Target, a DJ-1/PfpI family protein from Campylobacterales: MARVCVPLAKGFEEIEAVSLIDVMRRGGIDVVVAGVNEELVTGANGITLKADTDIKYVIADDLDMIVLPGGWDGTYALAENPTVQQLLKEMQAKEKIVGAICAAP

Starting antibody Fv: VH: QVQLQQSGAEVMKPGASVKISCKGTGYIFEQFITEWVKQRPGHGLERIGEIDPFDGSTNYNEKFRGKATFTADKSSKTAYMQLSSLTSEDSAVYYCARETENGGYLIYWGQGTSVTVSS VL: DVLMTQTPLSLPVSLGDQASISCRSSQSLDNGNLKSFLEWYLQKPGQSPKLLIYKISKRFSGVPDRFSGSGSGTDFTLKISRVEAEDLGVYYCFQVFNFRHTFGGGTKLEIK

In silico complex, binder last:
């Protein structure tokens, strides 16, 4: 079964994140929603999602793909986070899929 | 040479507040989570919660929500825990600990700060 | 929160004995194919806790091979094949299943 991580940081774009999670889960994909040290993550428009786990416990070997949702503040927070950076490097080194949603400007 | 140096012992009156410091050296302070742990005599270790100095986000175990408040100062490389409305049940040794880069292991611990609440 | 129950609370041994410490969680720690991480710490008298085992069974650097961890689901075990005087103290399991990590109640390993 394919497993995809969707990391969330404060300021994420709710429409993009929820659409990714919902559509992939309806397609039978095992989606892991990971917070960055926050169980309850509030998006750019005030909607709060409960993460399944902390990003620090997500291991590249367990994933087929990682997809970053849009949102300027949320994307910036993820890009700067050392734990997220390390996971992305490991995904790339293991030749696994790294994606990003670019619809949010 | 990662070190966590905690503030000294405190003797407090019931109802007061106390603030414990934890200064981290030998690492980039804002890149690592600081955990706080309570140990009452005879009660073992209890996790209070953690703070991410990068963005100030906090996570508290429910028992300590409203009792403990975490802050961090990047310029002084110091994490703080404030305990409010002290009672005798707050008498304990309090540790700070730093998580590893990956996996959340607690390798580096402070020396502990004793708080005594006496009437 | 996930409750961690350790048994026994006290484990008197003679030096050279094998020791076994159990830790049970109130819910499975491997839910959703994310391997839950369970750790073991030793606190010697007058010292801060020290990491022994991480990811259920991996020994931290410098930990003797007489220590081993095992388990899955809700049941986990720390085993010491031959107890030495330096092994005395209180052992804690620690779960990192999600955001609210919890310790077990502790097991005191002591000379009988």
């Amino acid at each position: 079964m394919a497993r995809v991580c969707v990391p969330l940081a404060k300021g994420f774009e709710e429409i993009e994140a929820v659409s990714l999670i919902d559509v992939m889960r309806r397609g039978g994909i095992d989606v892991v929603v990971a917070g960055v040290n926050e169980e309850l993550v509030t998006g750019a428009n005030g909607i709060t999602l409960k993460a399944d786990t902390d990003i620090k416990y997500v291991i590249a070997d367990d994933l087929d793909m990682i997809v970053l949702p849009g949102g300027w503040d949320g994307t910036y927070a993820l890009a700067e986070n050392p734990t997220v950076q390390q996971l992305l490097k490991e995904m790339q080194a293991k030749e696994k899929i790294v994606g990003a949603i670019c619809a949010a400007p | 040479q990662v070190q966590l140096q905690q503030s000294g012992a405190e003797v407090m009156k019931p109802g007061a507040s106390v603030k414990i410091s934890c200064k981290g050296t030998g690492y980039i302070f804002e890149q690592f989570i600081t955990e706080w742990v309570k140990q009452r005599p005879g009660h073992g270790l209890e996790r209070i919660g953690e703070i991410d100095p990068f963005d100030g986000s906090t996570n508290y175990n429910e028992k300590f929500r409203g009792k403990a408040t975490f802050t961090a100062d990047k310029s002084s490389k110091t994490a703080y825990m404030q305990l409010s409305s002290l009672t005798s049940e707050d008498s304990a040794v309090y540790y700070c600990a730093r998580e590893t880069e990956n996996g959340g292991y607690l390798i580096y611990w402070g020396q502990g700060t004793s708080v005594t609440v006496s009437s | 929160d996930v409750l961690m129950t350790q048994t026994p609370l006290s484990l008197p041994v003679s030096l050279g004995d094998q020791a076994s410490i159990s830790c049970r969680s109130s819910q499975s720690l491997d839910n959703g194919n994310l391997k839950s991480f369970l750790e073991w710490y030793l606190q010697k008298p007058g010292q801060s806790p020290k990491l022994l085992i991480y990811k259920i069974s991996k020994r931290f650097s410098g930990v003797p091979d007489r220590f081993s961890g095992s388990g899955s689901g809700t049941d986990f075990t720390l085993k010491i094949s031959r107890v030495e005087a330096e092994d005395l103290g209180v052992y804690y399991c620690f779960q990192v299943f999600n955001f609210r990590h919890t310790f077990g109640g502790g097991t005191k390993l002591e000379i009988k």

The site spans helical stretches around Lys56 and Thr83, strand residues such as Val32, and acidic loops at Asn37–Glu39 and Ala51–Asp54. Numbering is sequential along each chain. Antibody residues carry VH or VL, and unprefixed residues belong to the target.

However believable, all structures and binding effects here are computed, not measured. Each design is built on the incumbent, the best so far, and compared with it. The starting Fv cannot be placed reliably on the target.

## Design 1: VH E101I

VH E101I, in CDR-H3, is predicted to boost binding. The Fv now settles into place, with VH Ile101 resting against Thr83 and Gln86 and hydrogen-bonding to Thr83 through its backbone. A nonpolar side chain probably suits this helix face better than a carboxylate, which is costly to strip of water. The edit is kept.

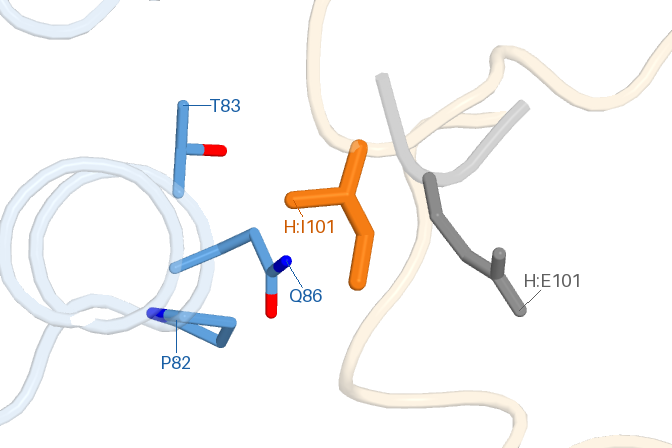
VH E101I beside Pro82, Thr83 and Gln86, with the old side chain gray, the new one orange and target residues blue. Throughout, dashed lines are the polar contacts of just the one model drawn; some don't hold up in repeat predictions, and the text doesn't count them.

## Design 2: VL F99I

VL F99I, in CDR-L3, is predicted to diminish binding sharply. VL Phe99 lies across Asn37–Glu39, Ala51, Thr53 and Asp54, whereas the isoleucine variant has no dependable placement. Spanning these loops may require a broad, flat ring. The incumbent stands.

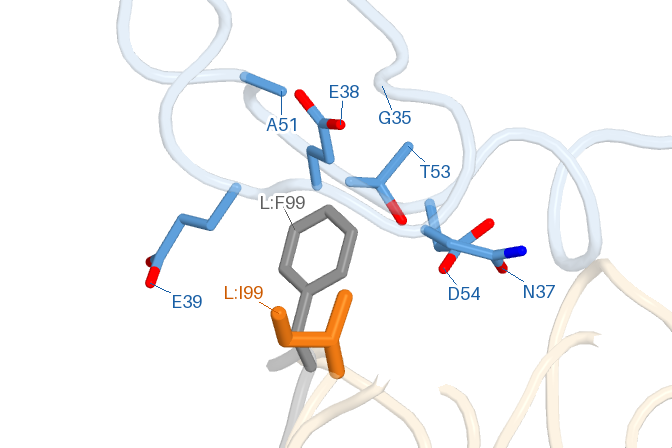
VL F99I overlaid on the earlier pose, near Asn37–Glu39, Thr53 and Asp54.

## Design 3: VH N102Y

With VH N102Y, in CDR-H3, predicted binding diminishes. VH Asn102 contacts Gln86, but tyrosine leaves the docking uncertain, perhaps because its rigid ring is too large for the space. The edit is dropped.

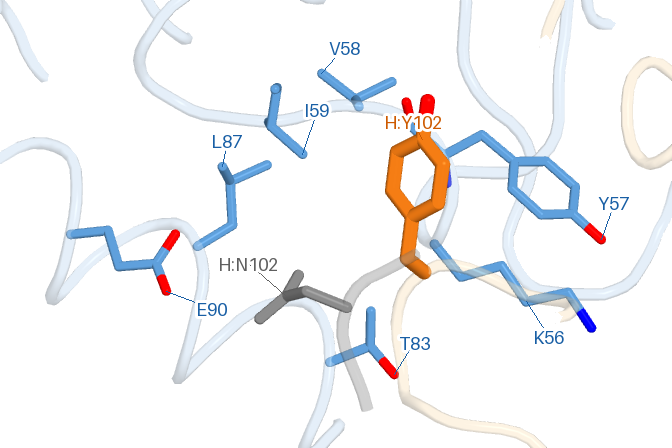
VH N102Y overlaid on the earlier pose, near Lys56, Thr83, Leu87 and Glu90.

## Design 4: VL F99W

VL F99W leaves predicted binding about the same. Tryptophan keeps the phenylalanine's contacts except that with Ala51, supporting the idea that aromatic shape matters here. The larger ring adds no clear benefit, so VL Phe99 stays.

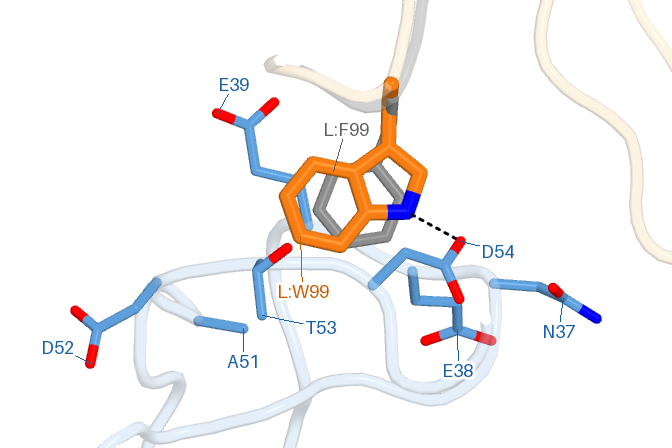
VL F99W against Asn37–Glu39 and Ala51–Asp54.

## Design 5: VL N31Y

VL N31Y, in CDR-L1, is predicted to make little difference. VL Asn31 hydrogen-bonds to the Asp52 backbone; tyrosine instead bonds to Asp52 and the Val31 backbone and leans on Val32. However, VL Asn33 loses its bonds to Arg3 and Asp30, and VL Leu34 leaves Val32. Gains and losses seem to cancel, and the incumbent remains.

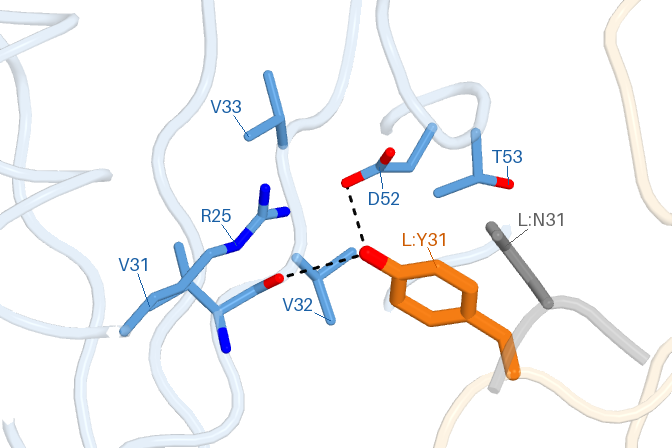
VL N31Y near Val31, Val32 and Asp52.

## Design 6: VH I33H

VH I33H, in CDR-H1, is predicted to boost binding. Isoleucine only grazes Asn37 and Lys56, while histidine hydrogen-bonds to both. VH Asp52 and VH Ser57 also meet Asn37, and an unfavorable approach of VH Glu50 to Asp54 disappears. A polar ring plausibly suits these polar neighbors better. This becomes the incumbent.

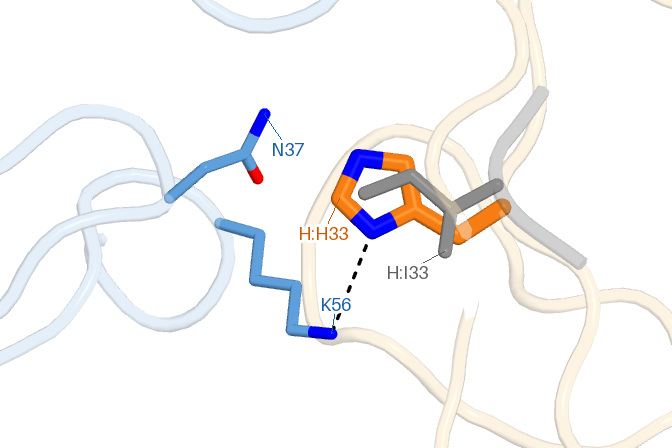
VH I33H beside Asn37 and Lys56.

## Design 7: VL K35T

A large drop in predicted binding follows VL K35T, in CDR-L1. VL Lys35 has no persistent target contact, yet with threonine the complex is no longer reliably placed. Direct contacts do not explain this; loop shape or overall charge may be involved. The lysine is retained.

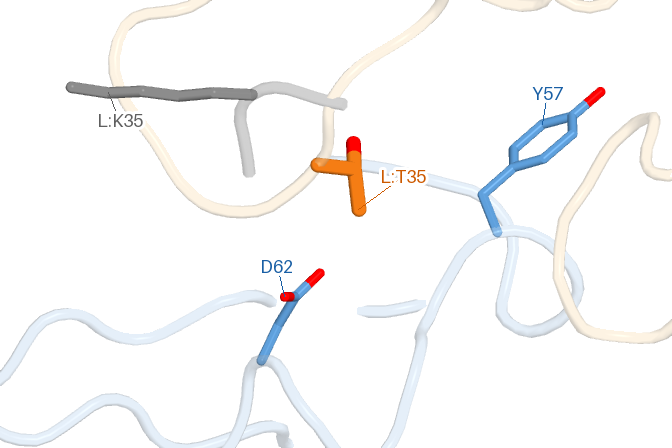
VL K35T near Tyr57 and Asp62.

## Design 8: VL V96K

VL V96K, in CDR-L3, is predicted to boost binding. Both valine and lysine lie against Tyr57, and VL Phe99 loses touch with Asn37, so the contacts offer no clear explanation. Positive charge may suit the acidic surroundings, though lysine forms no salt bridge. The edit is carried forward.

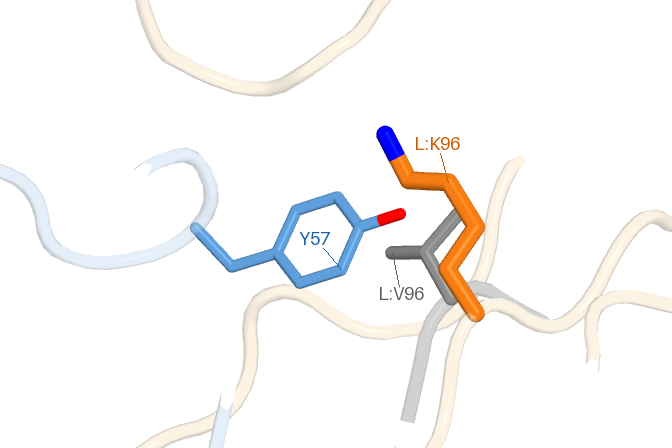
VL V96K beside Tyr57.

## Design 9: VH G104A and Y105H

Together, the CDR-H3 edits VH G104A and VH Y105H leave predicted binding essentially unchanged. Alanine engages Lys56 and Tyr57, which glycine only brushes, and adds a backbone hydrogen bond with Lys56. Histidine, like tyrosine, scarcely reaches Ile59. Possibly offsetting the gains, VH Arg47 nears the like-charged Lys56, VH His33 loses its bond to Lys56, and VL Phe37 leaves Tyr57. Neither edit is kept.

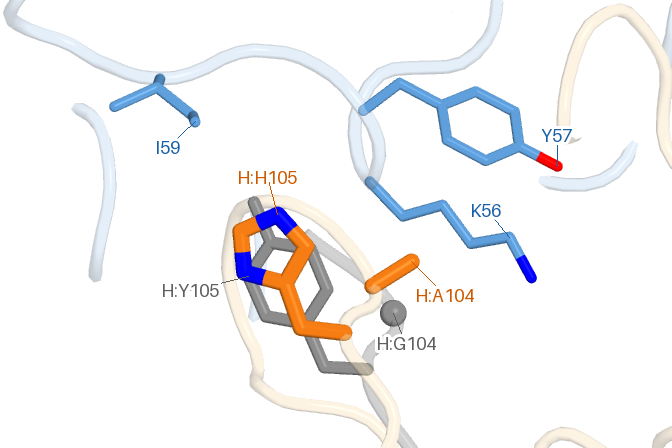
VH G104A and VH Y105H near Lys56, Tyr57 and Ile59.

## Design 10: VH G103N

VH G103N, in CDR-H3, is predicted to diminish binding greatly. The backbone hydrogen bond with Lys56 survives, but VH Asp52 leaves Asn37 and VL Lys55 loses its salt bridge with Asp62. These shifts hardly explain so large a loss; the loop may need a conformation that glycine adopts more easily. VH Gly103 stays.

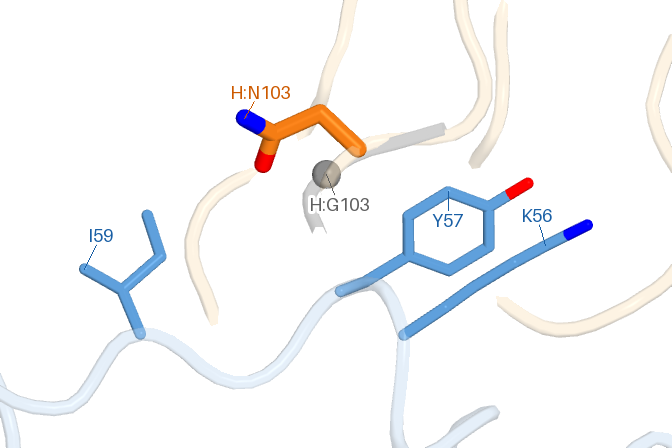
VH G103N near Lys56, Tyr57 and Ile59.

## Design 11: VH I101E

The reversion VH I101E is predicted to diminish binding. Glutamate keeps the contact with Gln86 but gives up Thr83, and VL Phe37 parts from Tyr57. This again suggests a preference for nonpolar contact with the helix, and isoleucine is retained.

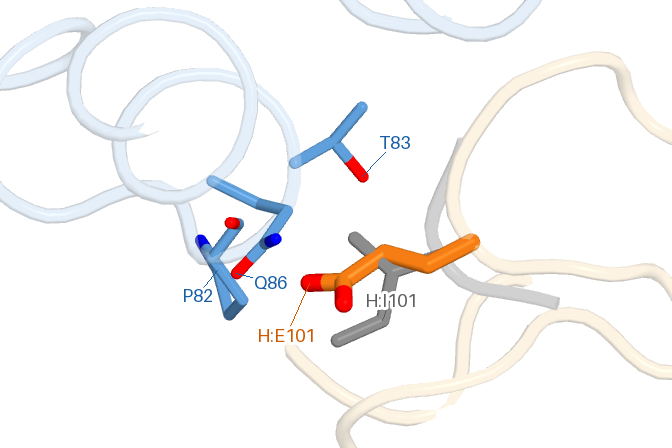
VH I101E beside Pro82, Thr83 and Gln86.

## Design 12: VH N102L and VL N33K

The pair VH N102L and VL N33K is predicted to boost binding. In CDR-H3, leucine nestles against Lys56, Gln86, Leu87 and Glu90, which asparagine only skims. In CDR-L1, lysine replaces asparagine's hydrogen bond to Asp30 with a salt bridge, hydrogen-bonds to Arg3 and the Val31 backbone, and contacts Val32 and Asp52.

These gains apparently outweigh the new lysine's proximity to Arg25 and the loss of the VH His33–Lys56 and VL Lys55–Asp62 interactions. The credit cannot be divided between the edits, and both are kept.

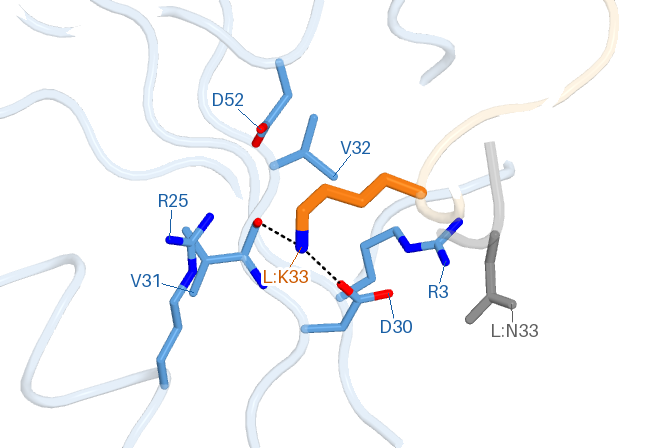
VL N33K among Arg3, Arg25, Asp30, Val31, Val32 and Asp52.

## Design 13: VL F99K

Predicted binding diminishes steeply with VL F99K. Phenylalanine covers Glu38, Glu39, Thr53 and Asp54, but with lysine no convincing pose emerges, despite the complementary charge. Since tryptophan is tolerated and isoleucine is not, this acidic patch appears to need an aromatic surface. The incumbent holds.

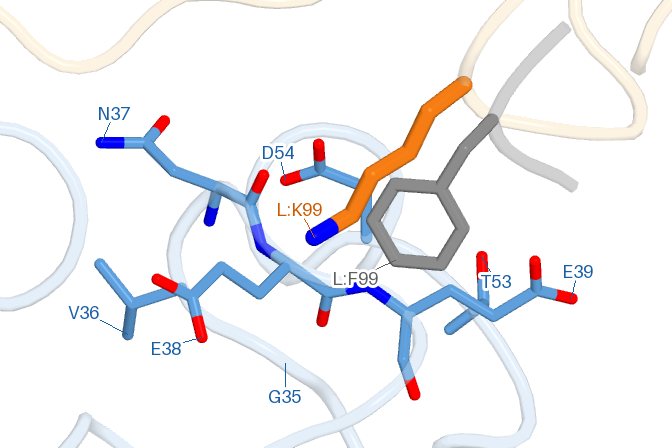
VL F99K overlaid on the earlier pose, near Glu38, Glu39, Thr53 and Asp54.

## Design 14: VH L102T

VH L102T is predicted to diminish binding. Threonine retains Gln86 but loses leucine's contacts with Lys56, Leu87 and Glu90. Taken with the tyrosine result, this suggests a space that favors a medium-sized aliphatic side chain. Leucine remains.

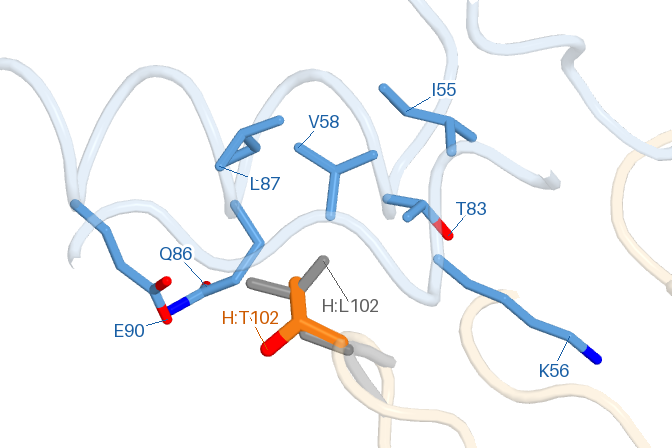
VH L102T among Lys56, Gln86, Leu87 and Glu90.

## Design 15: VH Q31N and VL G32Y

VH Q31N and VL G32Y together have no appreciable effect on predicted binding. In CDR-H1, asparagine contacts Pro82 as glutamine does. In CDR-L1, tyrosine makes a backbone hydrogen bond to Arg3, which glycine hardly reaches, but VL Asn31 loses its bond to Asp52. The exchange looks even, and neither edit is adopted.

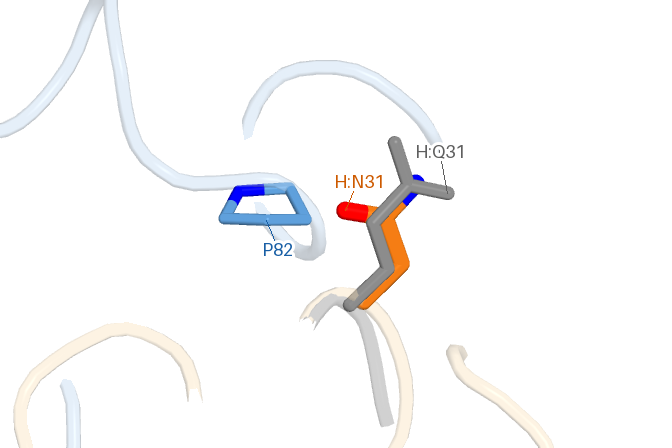
VH Q31N beside Pro82.

## Design 16: VH G104H

VH G104H is predicted to diminish binding severely. Unlike glycine, histidine presses on Lys56 and bonds to its backbone, and VL Arg100 gains a salt bridge with Glu39. Yet VH Ile101 loses Thr83, VH Leu102 loses Leu87, and VH Asp52 loses Asn37. Alanine is tolerated in design 9, so the ring's bulk probably displaces CDR-H3 from the helix. Glycine is kept.

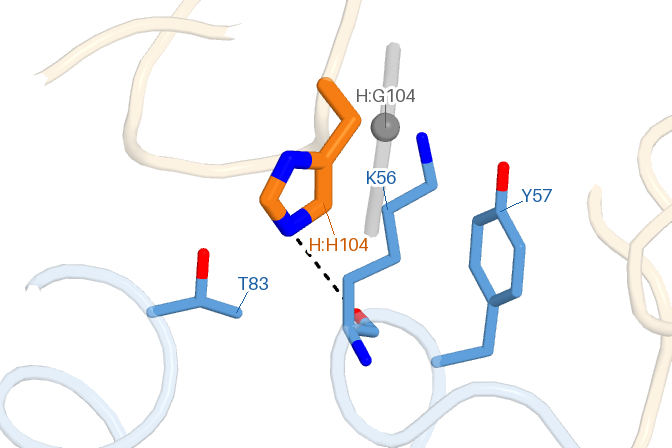
VH G104H near Lys56, Tyr57 and Thr83.

## Design 17: VH Q31N

On its own, VH Q31N leaves predicted binding much as it is. Either amide rests against Pro82, so the shorter side chain seems to matter little, although VL Leu34 slips from Val32. The incumbent is unchanged.

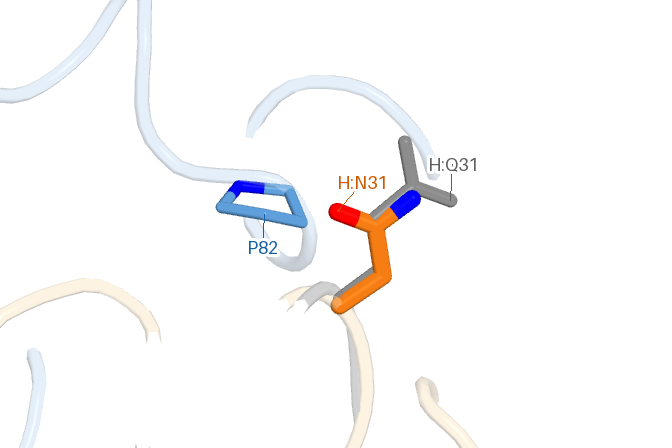
VH Q31N next to Pro82.

## The resulting design

Design 12 is the best overall, carrying VH I33H, E101I and N102L with VL N33K and V96K. It has a confidently modelled interface and is predicted to bind far better than the start.

Final sequence: VH: QVQLQQSGAEVMKPGASVKISCKGTGYIFEQFHTEWVKQRPGHGLERIGEIDPFDGSTNYNEKFRGKATFTADKSSKTAYMQLSSLTSEDSAVYYCARETILGGYLIYWGQGTSVTVSS VL: DVLMTQTPLSLPVSLGDQASISCRSSQSLDNGKLKSFLEWYLQKPGQSPKLLIYKISKRFSGVPDRFSGSGSGTDFTLKISRVEAEDLGVYYCFQKFNFRHTFGGGTKLEIK

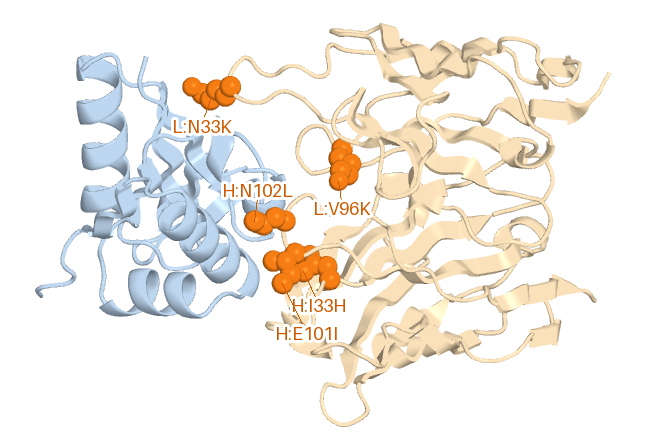
The final complex, with the target pale blue, the Fv pale orange and side chains that differ from the start as orange spheres.

## What the target wants

The predictions favor aliphatic side chains against the Thr83–Glu90 helix face, supplied by VH Ile101 and VH Leu102. Lys56 is held by salt bridges from VH Glu50 and VH Glu99 and by the backbone of VH Gly103, which is best left as glycine. VH position 104 should stay small. Histidine is favored at VH position 33, although its hydrogen bonds do not persist in the final model, where VH Asp52 and VH Ser57 engage Asn37.

The acidic loops favor an aromatic ring at VL position 99, while VL Phe37, VL Lys96 and VL His101 surround Tyr57. Lysine is preferred at VL positions 35 and 96 for reasons the contacts leave open. VL Lys33 pairs with Asp30, though its benefit is seen only alongside VH Leu102.

The predictions argue against glutamate at VH position 101, tyrosine or threonine at VH position 102, bulk at the CDR-H3 glycines, and isoleucine or lysine at VL position 99. New contacts appear to be worth little when they dislodge established ones.